The target is a RanBP2-type domain-containing protein from Fusarium.

Target sequence: MPQKTTEPRDDHILWECKRLKDATSTTCCGKFNGMRDEKCGWCKTNRDVGSMAVDRTRKTIGKLVEKNADGLDVWKYDDDAPSTKL

Starting binder: SLRRLLRRLRRRWRRVIRRVRRQIRRRSKKAIIKELEKERSIIMPQMQYIDNQLEQQLQQQPSQQLQQLYDRVNNVTDDIQTDYHFYEYKLQ

All structures and outcomes here come from computed predictions of the interface, not from measurements.

## Variant 1

Problem: What does Asn75Glu/His85Leu/Gln92Tyr do to the starting binder, the first baseline?

Solution: It is predicted to bind more weakly. The old residues hydrogen-bond to target Arg58, Gly34 and Arg36, respectively. Leucine's side chain cannot replace histidine's bond, which may matter, but the variant's placement is too uncertain to tell.

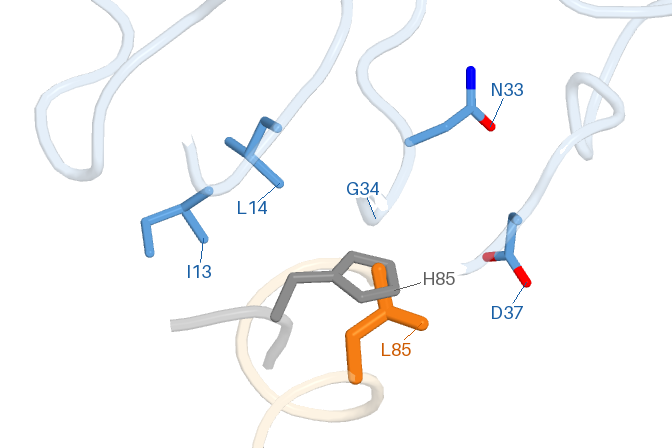
His85Leu near target Leu14 and Gly34, with the old side chain gray, the new one orange and target residues blue. Here and below, any dashes link polar atoms that lie close in one sampled model; only those that persist from model to model count as bonds in the text.

## Variant 2

Problem: How does Gln48Val/Gln81Lys/Gln92Tyr, spanning helix 2, helix 3 and the tail, fare?

Solution: The prediction is much weaker binding, with no reliable placement. In the baseline, Gln48 rests against target Trp42, while Gln81 hydrogen-bonds to the backbone of target Phe32. Valine has less reach and lysine cannot accept hydrogen bonds, so either could contribute, as could the tail edit.

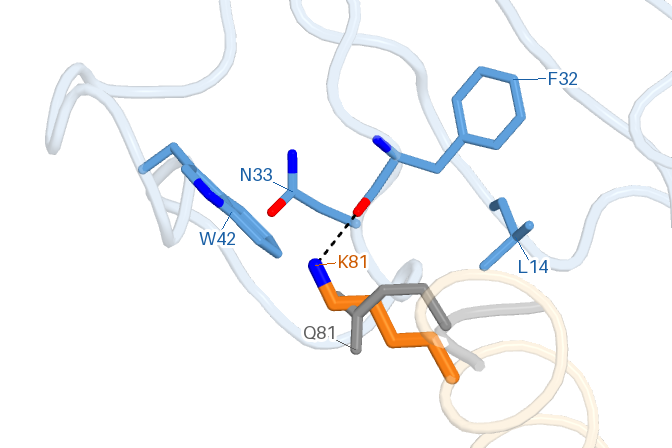
Gln81Lys beside target Leu14, Phe32 and Trp42.

## Variant 3

Problem: Does the conservative pair Ile33Leu/Tyr89Phe make a difference?

Solution: The variant is predicted to bind more tightly and becomes the baseline. Binder position 33, in helix 2, has no lasting target contact either way. Position 89 trades packing against target Ile13 for a glancing contact with Asp10, so these contacts do not explain the gain.

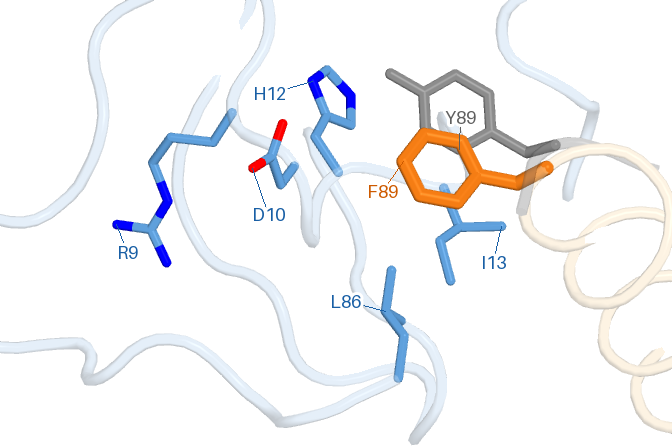
Tyr89Phe near target Asp10 and Ile13.

## Variant 4

Problem: What follows from Asp51Trp/His85Ser/Phe89Ile?

Solution: This design is predicted to bind more weakly. Binder Trp51 still meets target Trp42 but gives up aspartate's salt bridge to Lys31. Ser85 and Ile89 lie against target Ile13, and binder positions 81 and 85 lose their hydrogen bonds to the target backbone. These losses may outweigh new polar contacts with target Lys31 and Asp37.

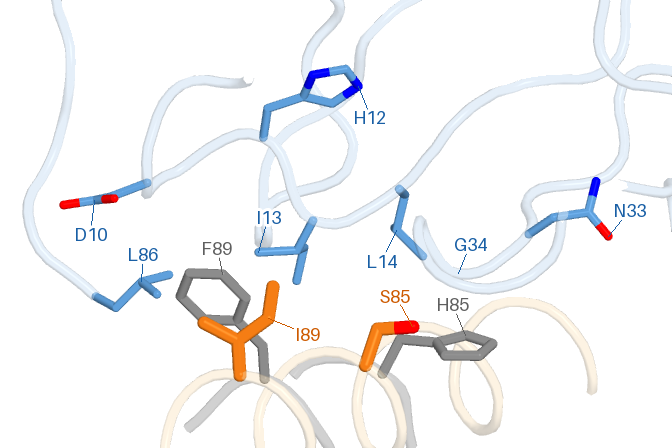
His85Ser/Phe89Ile near target Ile13, Leu14 and Gly34.

## Variant 5

Problem: Asp78Tyr/His85Glu moves a negative charge along helix 3. What happens?

Solution: Much weaker binding is predicted. Baseline Asp78 sits against target Phe32 and Arg58, and His85 against target Leu14 and Gly34. Both patches change together and the new arrangement is uncertain, so neither edit can be singled out.

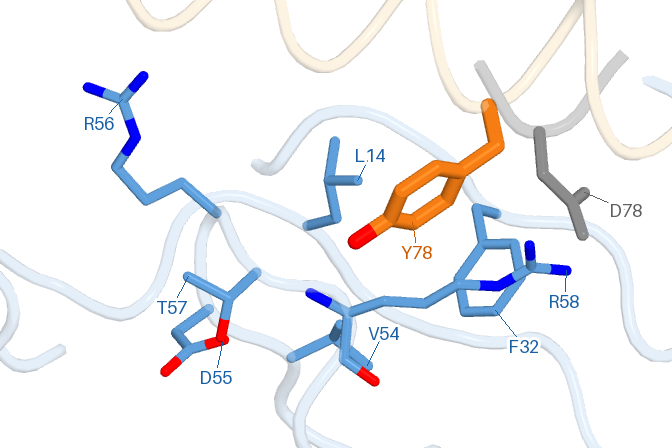
Asp78Tyr among target Phe32, Val54 and Arg58.

## Variant 6

Problem: How does the binder respond to Thr77Leu/Thr82Gln in helix 3?

Solution: It is predicted to bind far more weakly. Thr77 contacts target Trp42, and Thr82 hydrogen-bonds to target Arg58 in the baseline. Longer side chains might crowd this face, though there is no dependable structure to check.

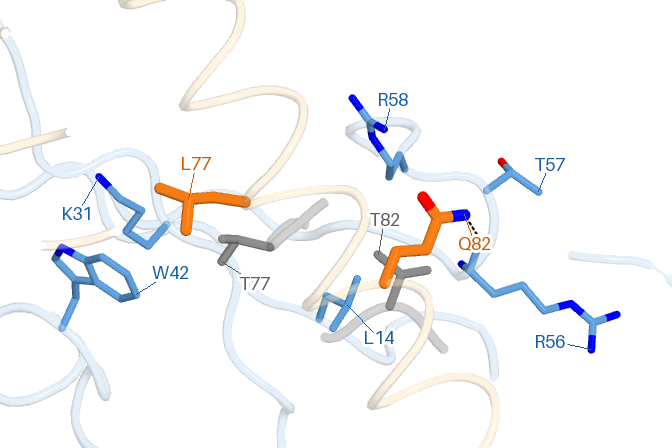
Thr77Leu/Thr82Gln with target Trp42, Arg56 and Arg58.

## Variant 7

Problem: What is the effect of two tyrosines, His85Tyr/Phe89Tyr?

Solution: The variant is predicted to bind more weakly. Binder Tyr85 hydrogen-bonds to target Asp37 instead of the Gly34 backbone, and Tyr89 returns to target Ile13. Binder Gln92 loses its bond to target Arg36, although binder Tyr70 and Glu88 gain polar contacts. The lost bonds may count for more than the new ones.

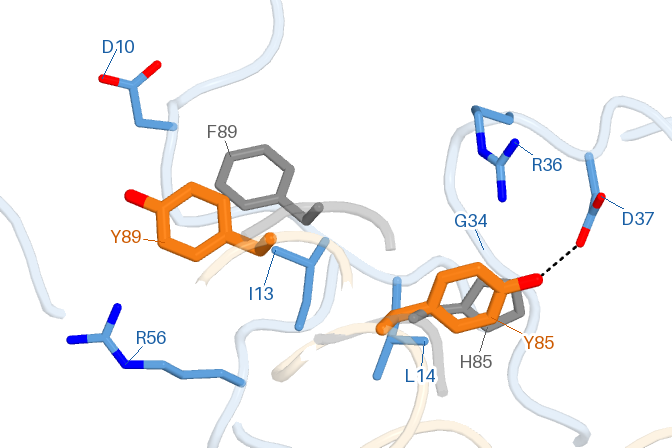
His85Tyr/Phe89Tyr near target Ile13, Gly34 and Asp37.

## Variant 8

Problem: How does His85Gln/Phe89Val compare with the baseline?

Solution: Predicted binding is far weaker, and the binder cannot be placed with confidence. Both rings are removed, including the one lying against target Leu14 and Gly34. Glutamine can form hydrogen bonds but may not reproduce histidine's fit.

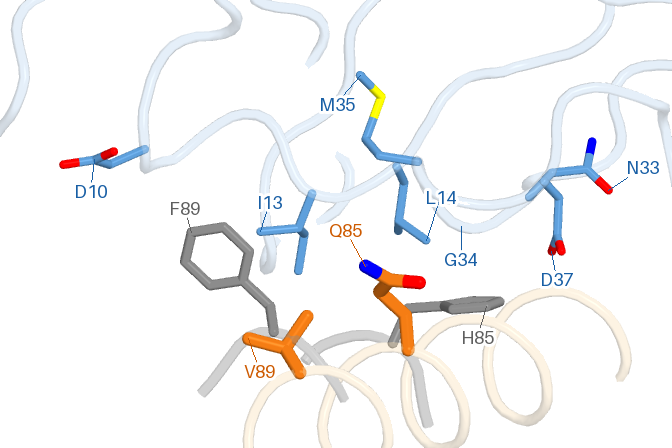
His85Gln/Phe89Val beside target Ile13, Leu14 and Gly34.

## Variant 9

Problem: Tyr70Arg/His85Arg adds positive charge to helix 3. With what result?

Solution: The design is predicted to bind much more weakly. Baseline Tyr70 only grazes target Lys21, while His85 bonds to target Gly34. Arginines may be repelled by this lysine- and arginine-rich surface, but their contacts are unresolved.

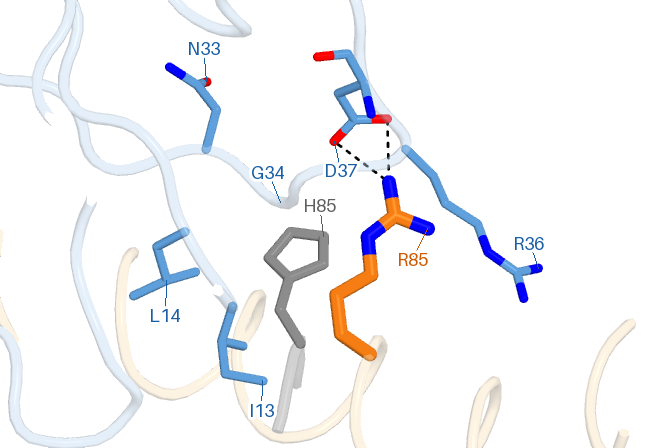
His85Arg near target Gly34, Arg36 and Asp37.

## Variant 10

Problem: Which way does Asp78Trp/Gln92Glu move the prediction?

Solution: It moves toward much weaker binding, without a trustworthy placement. Tryptophan may be too bulky for aspartate's place beside target Phe32 and Arg58. However, the tail residue that hydrogen-bonds to target Arg36 changes too.

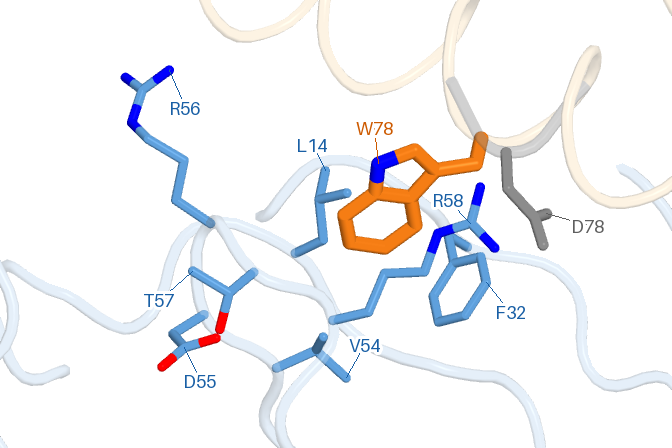
Asp78Trp among target Leu14, Phe32 and Arg58.

## Variant 11

Problem: What comes of Asp51Tyr/Thr82Asp/Phe86Trp, across helices 2 and 3?

Solution: This combination is predicted to bind far more weakly. The old residues make a salt bridge to target Lys31, a hydrogen bond to Arg58 and a packing contact with Arg56, respectively. The new geometry is uncertain, but burying a charge at binder position 82 or enlarging the ring at 86 could be costly.

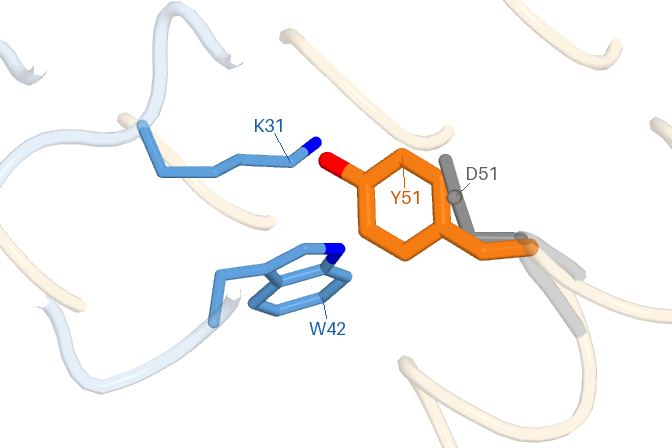
Asp51Tyr near target Lys31 and Trp42, with the variant overlaid on the earlier design's pose.

## Variant 12

Problem: What about Asp51Tyr/Glu55Asp, both in helix 2?

Solution: Predicted binding is essentially unchanged, so the baseline stays. Salt bridges to target Lys31 and Lys21 disappear. In possible compensation, binder Tyr51 lies against target Lys31 and Trp42, and binder Tyr70 hydrogen-bonds to target Lys21. This suggests that Asp51Tyr alone does not account for variant 11.

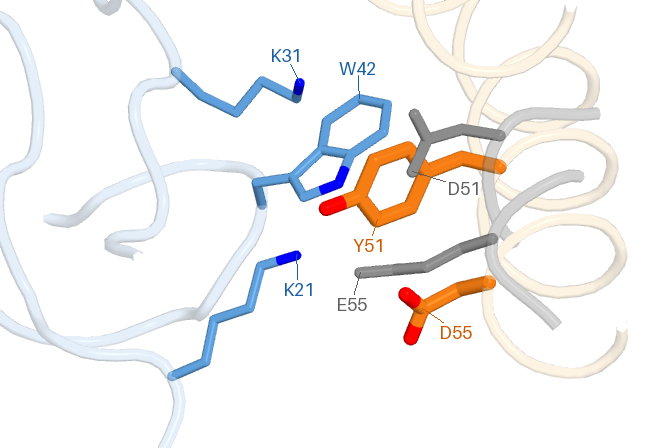
Asp51Tyr/Glu55Asp with target Lys21, Lys31 and Trp42.

## Variant 13

Problem: How do two tryptophans, Tyr70Trp/Asp78Trp, fare?

Solution: The variant is predicted to bind more weakly, in no well-defined position. The edits alter a marginal contact with target Lys21 and a closer one with Phe32 and Arg58. Crowding at binder position 78 is again plausible, though not isolated.

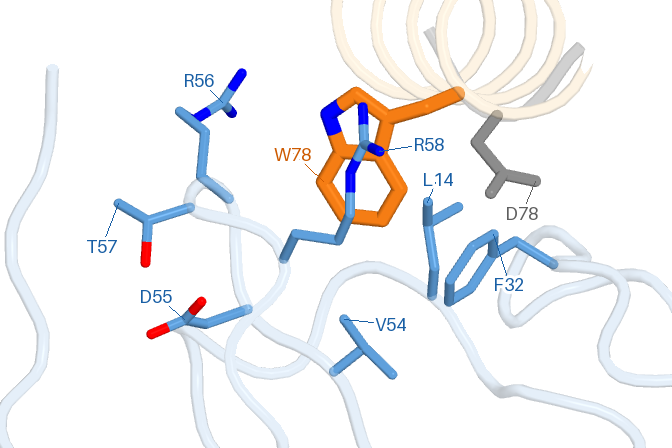
Asp78Trp beside target Phe32, Val54 and Arg58.

## Variant 14

Problem: Asp79Ser/Thr82Val makes helix 3 less polar. What is the outcome?

Solution: The design is predicted to bind more tightly, and both edits enter the baseline. These positions give up a salt bridge and a hydrogen bond to target Arg58, but binder Val82 nestles against target Leu14, Phe32 and Arg56. Valine swaps threonine's hydroxyl for a methyl, which probably suits this largely nonpolar patch. Binder Asn75 and Glu88 also gain polar contacts with target Arg58 and Arg36, respectively.

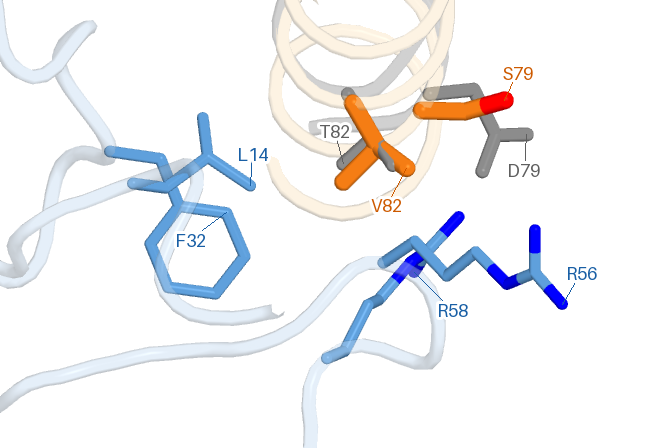
Asp79Ser/Thr82Val near target Leu14, Phe32, Arg56 and Arg58.

## Variant 15

Problem: What does Ser79Ala/Phe89Arg do?

Solution: Tighter binding is predicted, making this the baseline. Binder Ala79, like serine, only brushes target Arg58. Arg89 keeps the packing against target Ile13 and adds hydrogen bonds to the backbone of Asp10 and His12. Arginine's reach and hydrogen-bond donors offer the likelier explanation, although the edits come together.

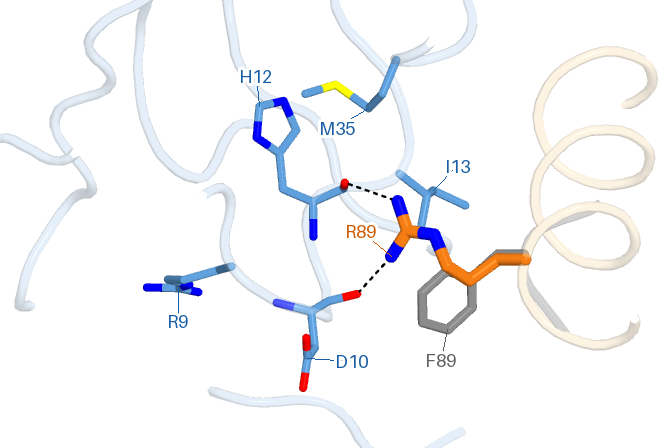
Phe89Arg beside target Asp10, His12 and Ile13.

## Variant 16

Problem: Glu55Lys/Asp78Gly/Glu88Asp changes three acidic residues. How does it compare?

Solution: It is predicted to bind more weakly. Binder Lys55 loses glutamate's salt bridge to target Lys21, and Gly78 scarcely reaches target Phe32 and Arg58. Glycine may also loosen the helix. A salt bridge from binder Asp88 to target Arg36 apparently fails to compensate.

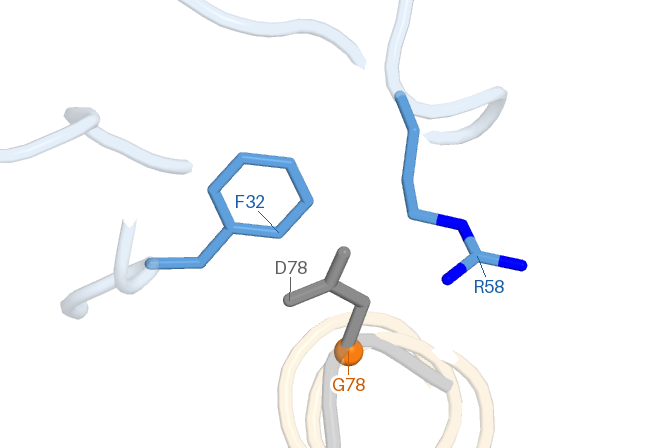
Asp78Gly near target Phe32 and Arg58.

## Variant 17

Problem: What happens with Arg40Tyr/Asp78Phe/His85Glu?

Solution: The variant is predicted to bind more tightly and becomes the baseline. Binder position 40 makes no steady contact before or after. Phe78 extends aspartate's contacts with target Phe32 and Arg58 to Leu14, Val54, Arg56 and Thr57, while binder Val82 and Phe86 give up some packing. Glu85 rests against target Ile13 and Gly34 without histidine's backbone bond.

Burial of the phenyl ring plausibly drives the gain. The contrast with variant 5 could reflect tyrosine's extra hydroxyl or the intervening edits at binder positions 79, 82 and 89.

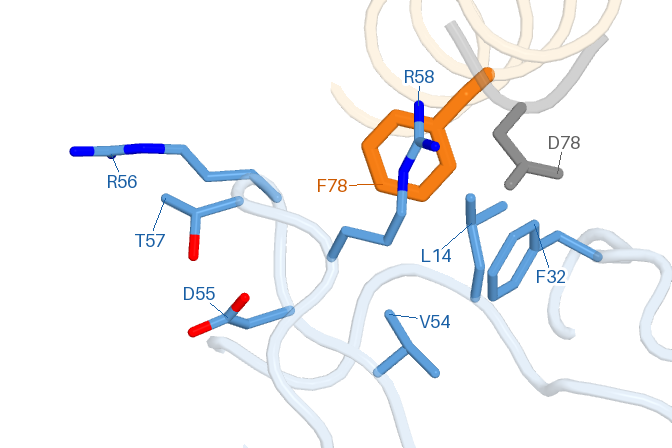
Asp78Phe among target Leu14, Phe32, Val54 and Arg58.

## Variant 18

Problem: Phe78Asp/Val82Thr restores two starting residues. What is the effect?

Solution: The design is predicted to bind much more weakly, with no reliable placement. It removes the ring covering the patch around target Phe32, along with the valine beside target Ile13 and Arg56. Earlier baselines tolerate Asp78 and Thr82, perhaps because they still have His85.

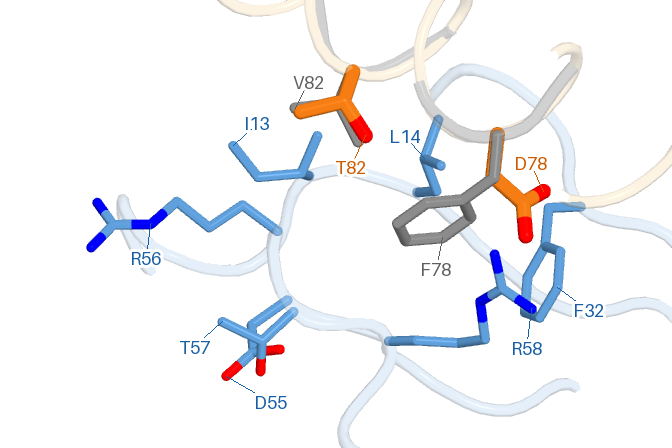
Phe78Asp/Val82Thr near target Ile13, Phe32 and Arg56, with the variant overlaid on the earlier design's pose.

## What the predictions favor

The best design is variant 17, predicted to bind far more tightly than the start, with a confidently modelled interface. It carries Ile33Leu/Arg40Tyr/Asp78Phe/Asp79Ala/Thr82Val/His85Glu/Tyr89Arg.

Final binder: SLRRLLRRLRRRWRRVIRRVRRQIRRRSKKAILKELEKEYSIIMPQMQYIDNQLEQQLQQQPSQQLQQLYDRVNNVTFAIQVDYEFYERKLQ

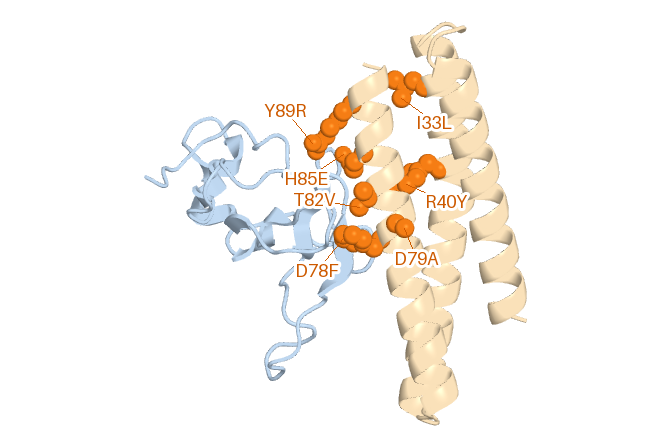
The whole final complex, with the target pale blue, the binder pale orange and side chains that differ from the start as orange spheres.

The predictions favor a nonpolar center on binder helix 3: phenylalanine at 78 over target Leu14, Phe32 and Val54, a compact valine at 82, and a small neutral residue at 79. Binder Met44, Gln48 and Thr77 pack around target Trp42. Since every variant combines edits, individual preferences remain inferences.

Around this center, the favored side chains are polar. Binder Gln81 and Arg89 bond to the target backbone, at Phe32 and at Asp10 and His12, respectively. Acidic binder residues at 51 and 55 pair with target Lys31, and Glu88 with target Arg36, although Asp51Tyr/Glu55Asp is tolerated. Binder Tyr70 and Asn74 add hydrogen bonds to target Lys31, and Asn75 to target Arg58.

The predictions disfavor combinations with glycine, tyrosine or tryptophan at binder position 78, lysine at 81, or glutamine or aspartate at 82. They also favor caution with binder His85, whose replacement accompanies a gain only when Phe78 and Val82 are present.